# Reshaping a minibinder against a VOC domain protein

The surface this minibinder covers is a patch of β-strands, rich in aromatic and other nonpolar side chains, bordered by loops bearing prolines and aspartates. It belongs to a VOC domain-containing protein from Actinomycetota, and the 89-residue binder lays its first helix across it.

Target sequence: MPGVHHCAIVTSDVERSTRFWCDGLGFVELFDHTFTGDWPTLFSADTDQLRSIFLGDPDTPDTGIVELVVLDGVTGTSPTPARPEFGFFLLSLERDVDATLARLAGLGFDKDVRRITMPAPGGKTVAMGVITAPDNVRVELIGPPQ

Starting binder: GKKFSELTILEFIRLMSRFIAVAIRAAREARENGKEVEDPSDILEDAIEESGDDVERAAEILAEVLSERYGLDLEELKRDFEEAIERFR

A model of the two together, with the target as the first chain:
């Protein structure tokens, strides 16, 4: 059964977003392409031009893809809710949580950072962290048992 | 042969993602061999433009250019791009 191929984020700032996803989280830009289509009908967009920048892992290029979307005419960004609400919640990644949060902080990304420790079998623990990515996307990081 | 203009939007995305993945892995190998290498994205863009809408021609150009510029085995690269064409659907 085919799974989710990609998650798409309409971005207001390609350079800032690629610093977060690529420099911070280790995604690799796969390709950057502008698709001409009936996006006014499909998305209520103001343009028939949709620029896609696909970010992923060259070792598994068919999955785990983040698509940055540039669409002219987009003017608003919804804030991440302060408390859980119905609807989309987060993107979750497996990473070394503390190292990744430190790397992101060194790149200037520290919005809404929170971190906890979860118990795991065998007297081990698992770190969990969250951070708000550009365009108010909540990102969750989950570490290996330690 | 197979043409880029005849692909569905998802087929195009999958094929392009696989082509660039081969080129990125080739660049990593070349750097491990101590070579200074051109950005694989630029090589891909040029090969697609030169291919004239022909998927197999693009793969041929990519294999030849990467072999020459990165100092890598041509037949291995040909196999990698053939696999990308075989599996993108």
């Amino acid at each position: 059964m085919p799974g989710v191929h990609h998650c798409a984020i309409v971005t207001s700032d390609v350079e800032r977003s690629t610093r977060f996803w690529c420099d911070g989280l280790g995604f690799v830009e796969l390709f950057d392409h502008t698709f001409t289509g009936d996006w006014p009908t499909l998305f209520s967009a103001d343009t028939d031009q949709l620029r896609s920048i696909f970010l992923g892992d060259p070792d598994t290029p068919d999955t785990g893809i983040v698509e940055l979307v540039v669409l002219d005419g987009v003017t608003g960004t919804s804030p991440t809710p302060a408390r859980p609400e119905f609807g989309f919640f987060l993107l979750s990644l497996e990473r070394d949580v503390d190292a990744t949060l430190a790397r992101l902080a060194g790149l200037g990304f520290d919005k809404d950072v929170r971190r906890i420790t979860m118990p795991a079998p065998g007297g081990k623990t698992v770190a969990m962290g969250v951070i708000t990515a550009p365009d108010n996307v909540r990102v969750e990081l989950i570490g290996p048992p330690q | 042969g197979k043409k880029f203009s005849e692909l569905t939007i998802l087929e195009f995305i999958r094929l392009m993602s696989r082509f660039i993945a081969v080129a990125i892995r080739a660049a990593r190998e070349a750097r491990e061999n101590g070579k200074e290498v051109e950005d694989p994205s630029d090589i891909l863009e040029d090969a697609i433009e030169e291919s004239g809408d022909d998927v197999e021609r693009a793969a041929e150009i990519l294999a030849e250019v990467l072999s020459e510029r990165y100092g890598l085995d041509l037949e291995e690269l040909k196999r990698d791009f053939e696999e990308a064409i075989e599996r993108f659907r």

All structures and effects on binding described here are computed, not measured. Each variant is built from, and compared with, the best design so far.

## Arginine in place of Ile9, lysine in place of Arg87

Binder Ile9 rests on target Phe35, while Arg87 has no steady contact. What do these changes do?

Result: The variant is predicted to bind more tightly, and both changes are kept. Arg9 still meets Phe35 and adds a salt bridge to target Glu67, making it the likelier contributor.

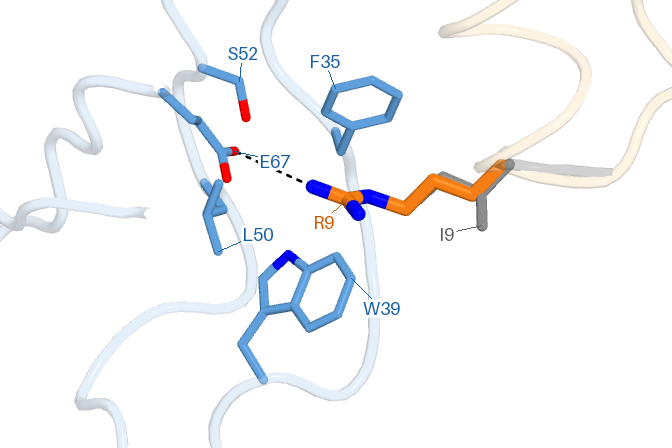
Arginine in place of Ile9 near target Phe35 and Glu67, with the old side chain gray, the new one orange and target residues blue. Each close-up shows one of several predicted models, with close polar atoms joined by dashes; the description keeps to bonds found in a majority of the models.

## Isoleucine in place of Arg9, phenylalanine in place of Leu10

Binder Arg9 reaches target Phe35 and Glu67, and Leu10 touches His5. How does this nonpolar pair compare?

Result: It is a far poorer predicted binder. The Glu67 bridge disappears, though binder Arg14 gains one to target Asp62. Phe10 still touches His5, but its bulk may add to the cost.

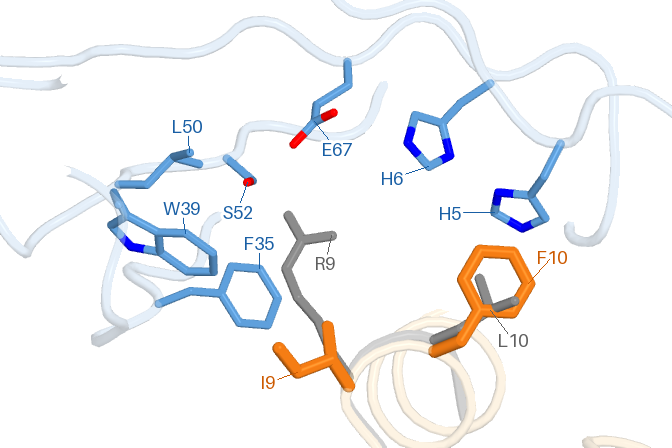
Isoleucine in place of Arg9 and phenylalanine in place of Leu10, near target His5, Phe35 and Glu67.

## Serine in place of Ile20

Binder Ile20 lies against target Leu30. What happens with a small polar residue here?

Result: The change is expected to help and is carried forward. Ser20 keeps the contact and hydrogen-bonds to Leu30's backbone, probably satisfying a polar group that isoleucine could not.

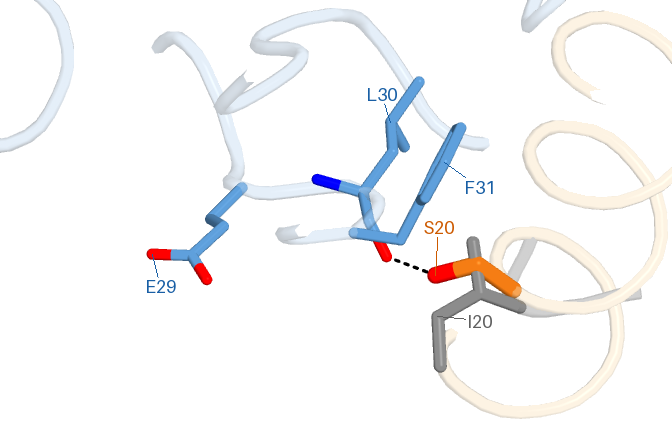
Serine in place of Ile20, beside target Leu30.

## Tyrosine in place of Phe12, arginine in place of Ser17

Binder Phe12 meets target His33 and Phe35; Ser17 grazes Leu30, Phe31, Pro61 and Ile65. How do larger side chains fare?

Result: The variant scores far below the best design so far. Tyr12 retains both partners, and Arg17 makes many contacts, including a hydrogen bond to target His5 and a salt bridge to Asp62. Burying its charge among nonpolar residues may outweigh these gains.

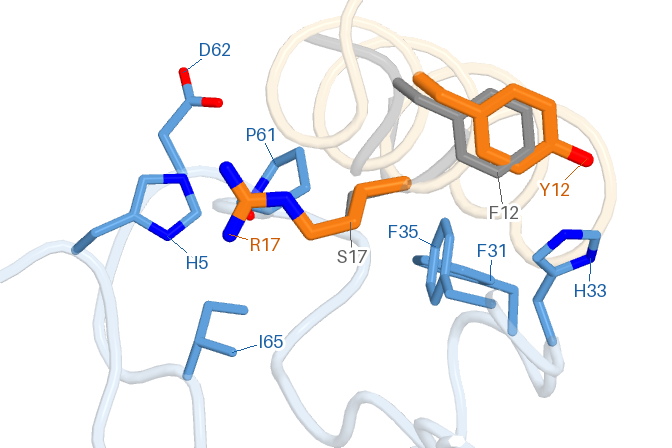
Tyrosine in place of Phe12 and arginine in place of Ser17, near target Phe31, His33, Phe35 and Asp62.

## Leucine in place of Phe12 and of Ala21

Binder Phe12 contacts target His33 and Phe35, and Ala21 sits against Pro58 and Pro61. What do two leucines do?

Result: They are predicted to diminish binding sharply. Leu12 trades its partners for target Phe31. Leu21 adds Leu30, but binder Ile24 and Arg28 lose target Pro58 and Asp59, suggesting that extra bulk pushes the loop away.

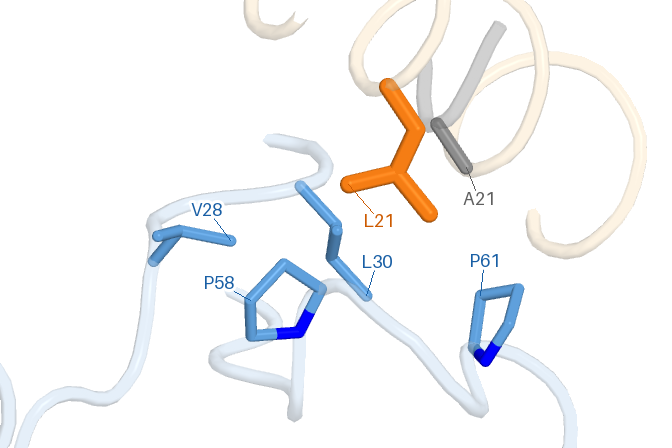
Leucine in place of Ala21, near target Leu30, Pro58 and Pro61.

## Lysine in place of Phe12, valine in place of Ile13, aspartate in place of Arg18

Binder Phe12 and Ile13 together cover target Phe31, His33, Phe35 and Phe54, while Arg18 pairs with Asp62. What follows?

Result: The variant is predicted to bind much more weakly, with no reliable placement on the target. Lost nonpolar packing and repulsion from Asp62 are both plausible causes.

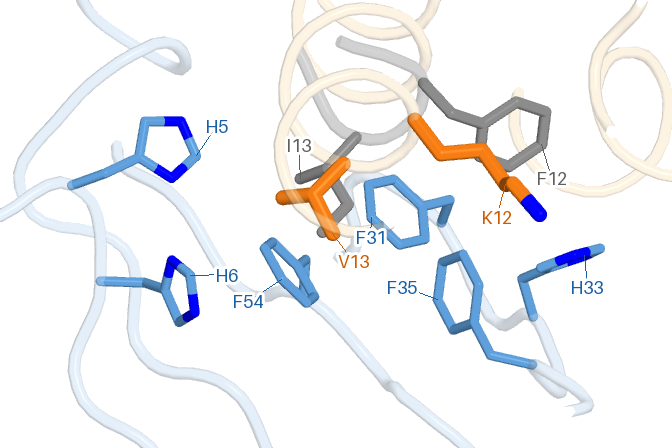
Lysine in place of Phe12 and valine in place of Ile13, near target Phe31, His33, Phe35 and Phe54.

## Valine in place of Arg18, threonine in place of Ser20

Binder Arg18 bridges to target Asp62, and Ser20 bonds to Leu30's backbone. How do β-branched residues compare?

Result: They are expected to hurt considerably. Thr20 preserves the hydrogen bond, whereas Val18 only brushes target Pro61, so the missing salt bridge is the likelier cause.

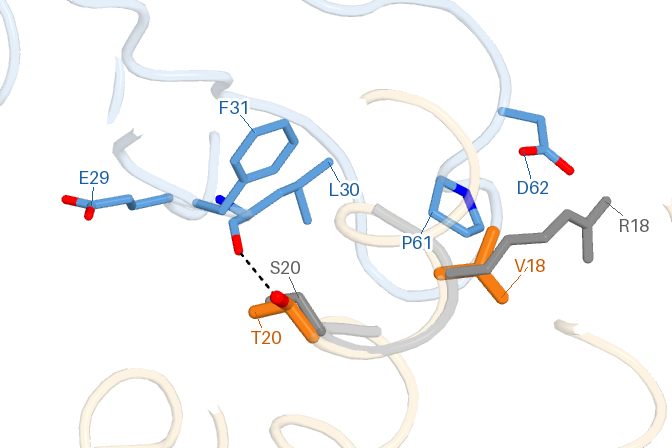
Valine in place of Arg18 and threonine in place of Ser20, near target Leu30, Pro61 and Asp62.

## Methionine in place of Leu10, isoleucine in place of Ala23

Binder Leu10 touches target His5, and Ala23 has no steady partner. Do these changes matter?

Result: Predicted binding is about the same, and neither is kept. Met10 still meets His5 and Ile23 gains nothing. Binder Arg9 loses its bridge to target Glu67, hinting that this bridge is dispensable.

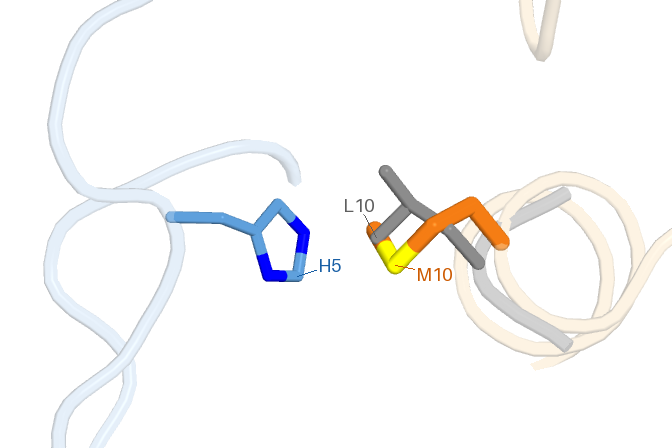
Methionine in place of Leu10, beside target His5.

## Proline in place of Leu10, methionine in place of Ile13, isoleucine in place of Ala21

These binder positions contact target His5, the phenylalanine cluster and the two loop prolines, respectively. What is their combined effect?

Result: The variant is a much poorer predicted binder, and its position on the target is uncertain. Proline may disrupt the helix, and Ile21 may crowd the loop.

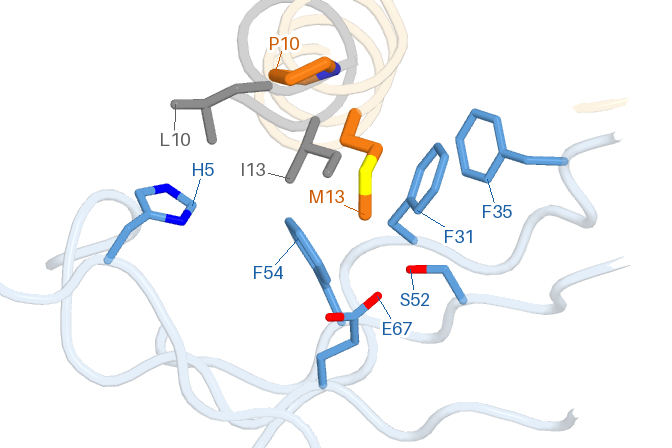
Proline in place of Leu10 and methionine in place of Ile13, near target His5, Phe31, Phe35 and Phe54.

## Asparagine in place of Leu10, glycine in place of Ser20

Binder Leu10 meets target His5, and Ser20 bonds to Leu30. How does this pair fare?

Result: It scores below the best design so far. Asn10 leaves His5, and Gly20 scarcely reaches Leu30 and loses the hydrogen bond. Both residues also tend to destabilize helices.

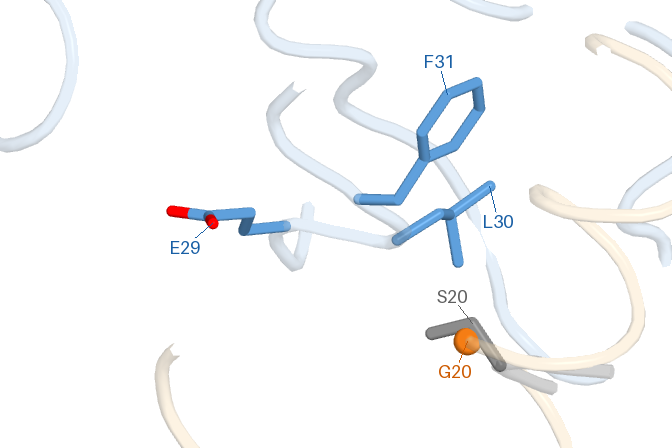
Glycine in place of Ser20, beside target Leu30.

## Aspartate in place of Phe12, glycine in place of Ser20, isoleucine in place of Leu44

Binder Phe12 contacts target His33 and Phe35. Ser20 bonds to Leu30, which Leu44 skims from the second helix. What happens?

Result: The changes are predicted to diminish binding greatly. Asp12 keeps only Phe35, Gly20 forfeits the hydrogen bond, and Ile44 behaves like leucine. A carboxylate probably suits this aromatic surface poorly.

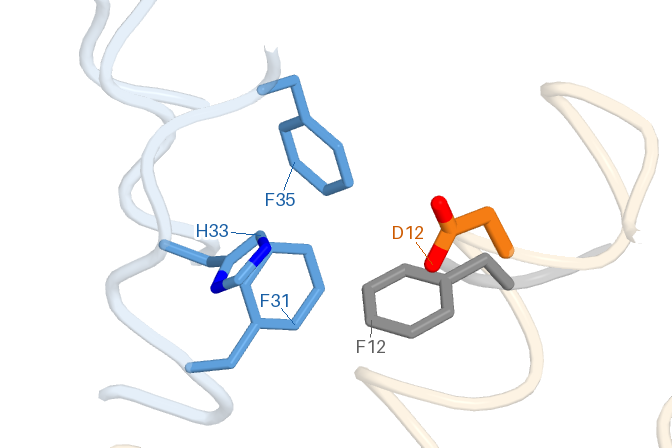
Aspartate in place of Phe12, near target Phe31, His33 and Phe35.

## Isoleucine in place of Ser17, lysine in place of Ser41, leucine in place of Phe88

Binder Ser17 grazes target Leu30, Phe31, Pro61 and Ile65; Ser41 and Phe88 make no steady contact. What is the effect?

Result: The trio is predicted to boost binding and is kept. Ile17 nestles against target Leu30, Phe54 and Pro61, and Lys41 bridges to Glu29 and Asp32, while Leu88 has no steady partner. Binder Lys87 gains target Asp62 as Arg9 loses Glu67. Both nonpolar filling and charge pairing may contribute.

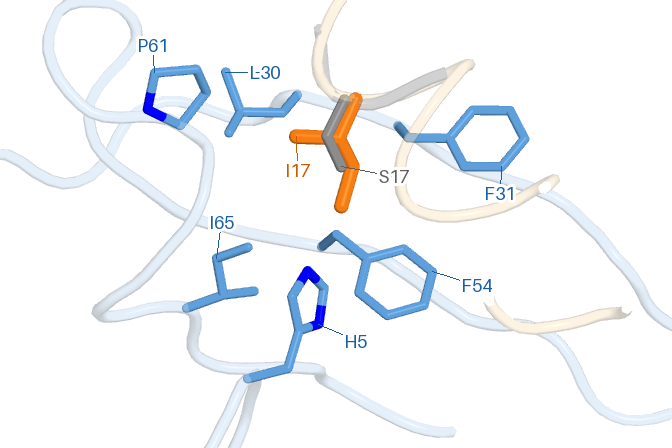
Isoleucine in place of Ser17, near target Leu30, Phe54 and Pro61.

## Glutamate in place of Lys2, lysine in place of Arg14

Binder Lys2 has no steady target contact, and Arg14 lies against target His5. Does anything shift?

Result: The variant is a better predicted binder, and both changes stay. Lys14 still meets His5 and Glu2 gains no partner, so the contacts do not explain the improvement.

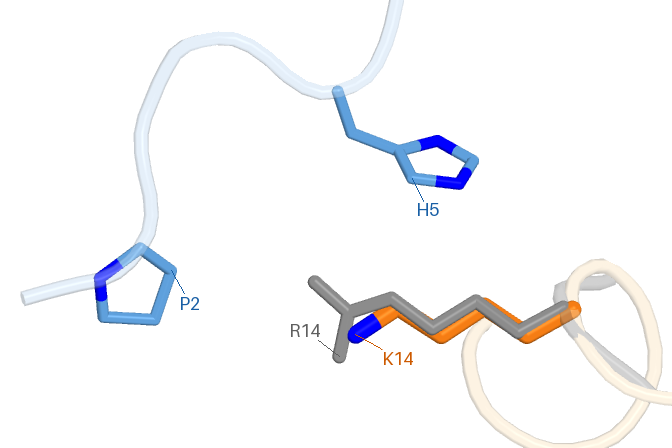
Lysine in place of Arg14, near target Pro2 and His5.

## Methionine in place of Leu10

Binder Leu10 now only brushes target His5. What does methionine do alone?

Result: It scores about level with the best design so far and is not adopted. Met10 meets His5 more fully, but that contact apparently adds little.

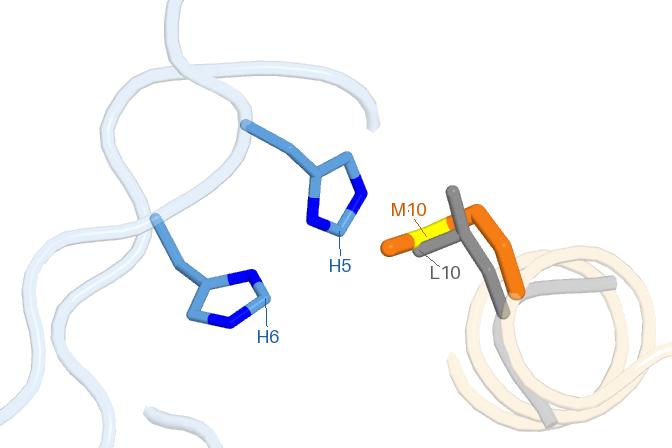
Methionine in place of Leu10, near target His5 and His6.

## Glutamate in place of Arg9, alanine in place of Arg28

Binder Arg9 now lies against target Phe35 and Trp39, and Arg28 pairs with Asp59. What does replacing both do?

Result: It is expected to hurt. Glu9 retains only Phe35 and may be repelled by target Glu67, while Ala28 loses the salt bridge.

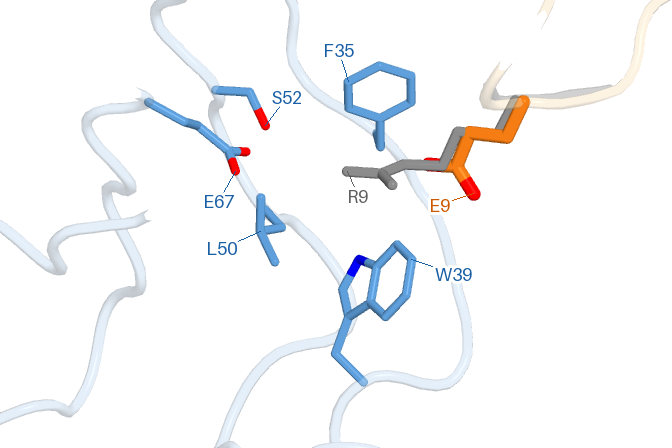
Glutamate in place of Arg9, near target Phe35, Trp39 and Glu67.

## Alanine in place of Arg9, leucine in place of Lys14

Binder Arg9 covers target Phe35 and Trp39, and Lys14 touches His5. How do uncharged residues compare?

Result: The variant is predicted to bind more weakly. Leu14 keeps His5, but Ala9 reaches neither ring, the more probable cause.

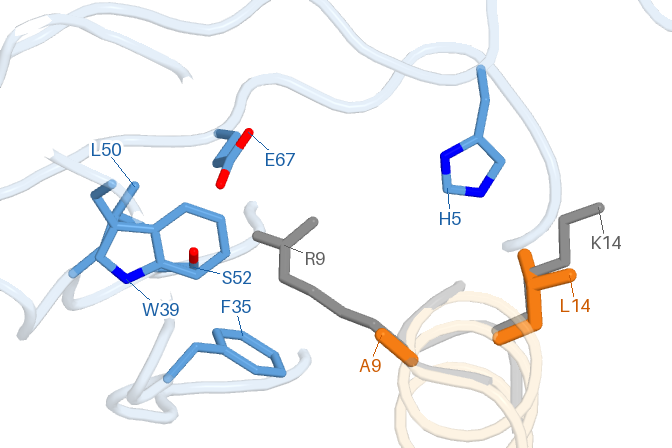
Alanine in place of Arg9 and leucine in place of Lys14, near target His5, Phe35 and Trp39.

## Lysine in place of Ile13

Binder Ile13 sits on target Phe35 and Phe54. How does lysine fare there?

Result: It makes a poorer predicted binder. Lys13 touches the same rings, but probably pays for burying an unpaired charge.

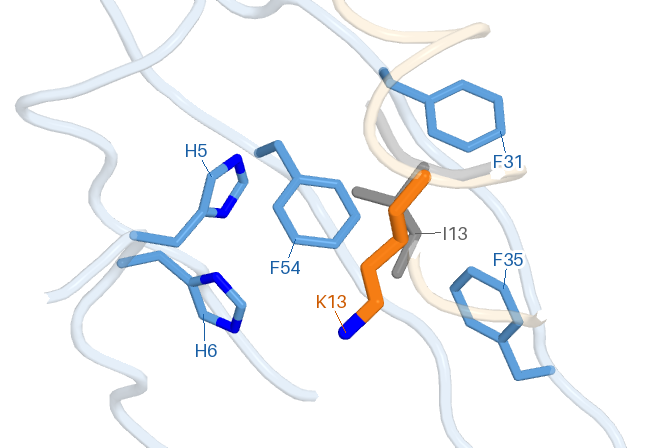
Lysine in place of Ile13, near target Phe35 and Phe54.

## Histidine in place of Arg9, phenylalanine in place of Arg25

Binder Arg9 meets target Phe35 and Trp39. Arg25 leans on Pro58 and Asp59, hydrogen-bonding to Pro58's backbone. What do rings do here?

Result: They are predicted to diminish binding. His9 misses Trp39, Phe25 keeps the packing without the hydrogen bond, and binder Arg28 loses Asp59. Any of these losses could matter.

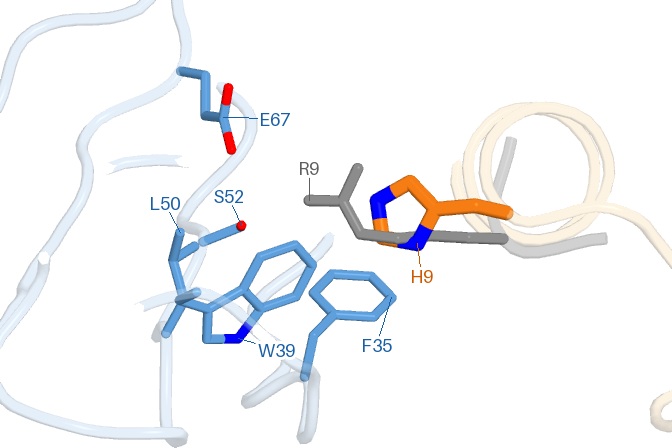
Histidine in place of Arg9, near target Phe35 and Trp39.

## What this target wants from a binder

The best design overall carries Glu2, Arg9, Lys14, Ile17, Ser20, Lys41, Lys87 and Leu88. It is predicted to bind far more tightly than the starting design, with a confidently modelled interface.

Final binder: GEKFSELTRLEFIKLMIRFSAVAIRAAREARENGKEVEDPKDILEDAIEESGDDVERAAEILAEVLSERYGLDLEELKRDFEEAIEKLR

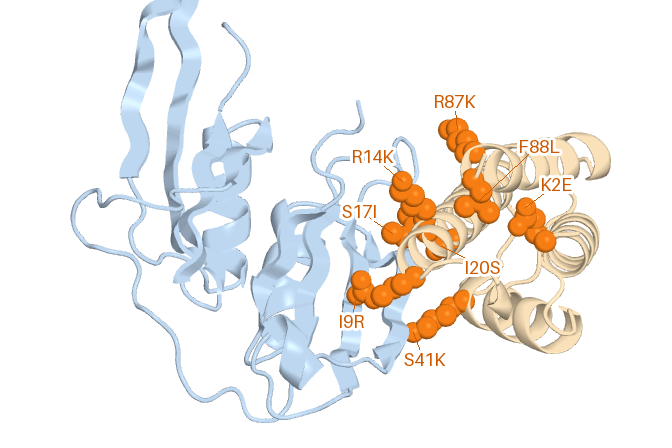
The final complex, with the target pale blue, the binder pale orange and side chains that differ from the start as orange spheres.

The predictions favor a nonpolar center on the binder's first helix: Phe12, Ile13, Met16 and Ile17 over target Leu30, Phe31, His33, Phe35 and Phe54. Arginine's long side chain suits position 9, against target Phe35 and Trp39. Small residues suit positions 20 and 21, with serine bonding to target Leu30's backbone and alanine fitting against Pro58 and Pro61.

Around this center, they favor positive side chains facing the target's acids: Arg18 and Lys87 at Asp62, Arg25 and Arg28 at the Pro58–Asp59 loop, and Lys41 at Glu29. Position 10 accepts leucine or methionine.

They disfavor lysine at position 13. Less certainly, since these changes came in combinations, they argue against replacing Phe12, a charge at 17, bulk at 21, proline or glycine in the first helix, and removing the arginines that contact the target.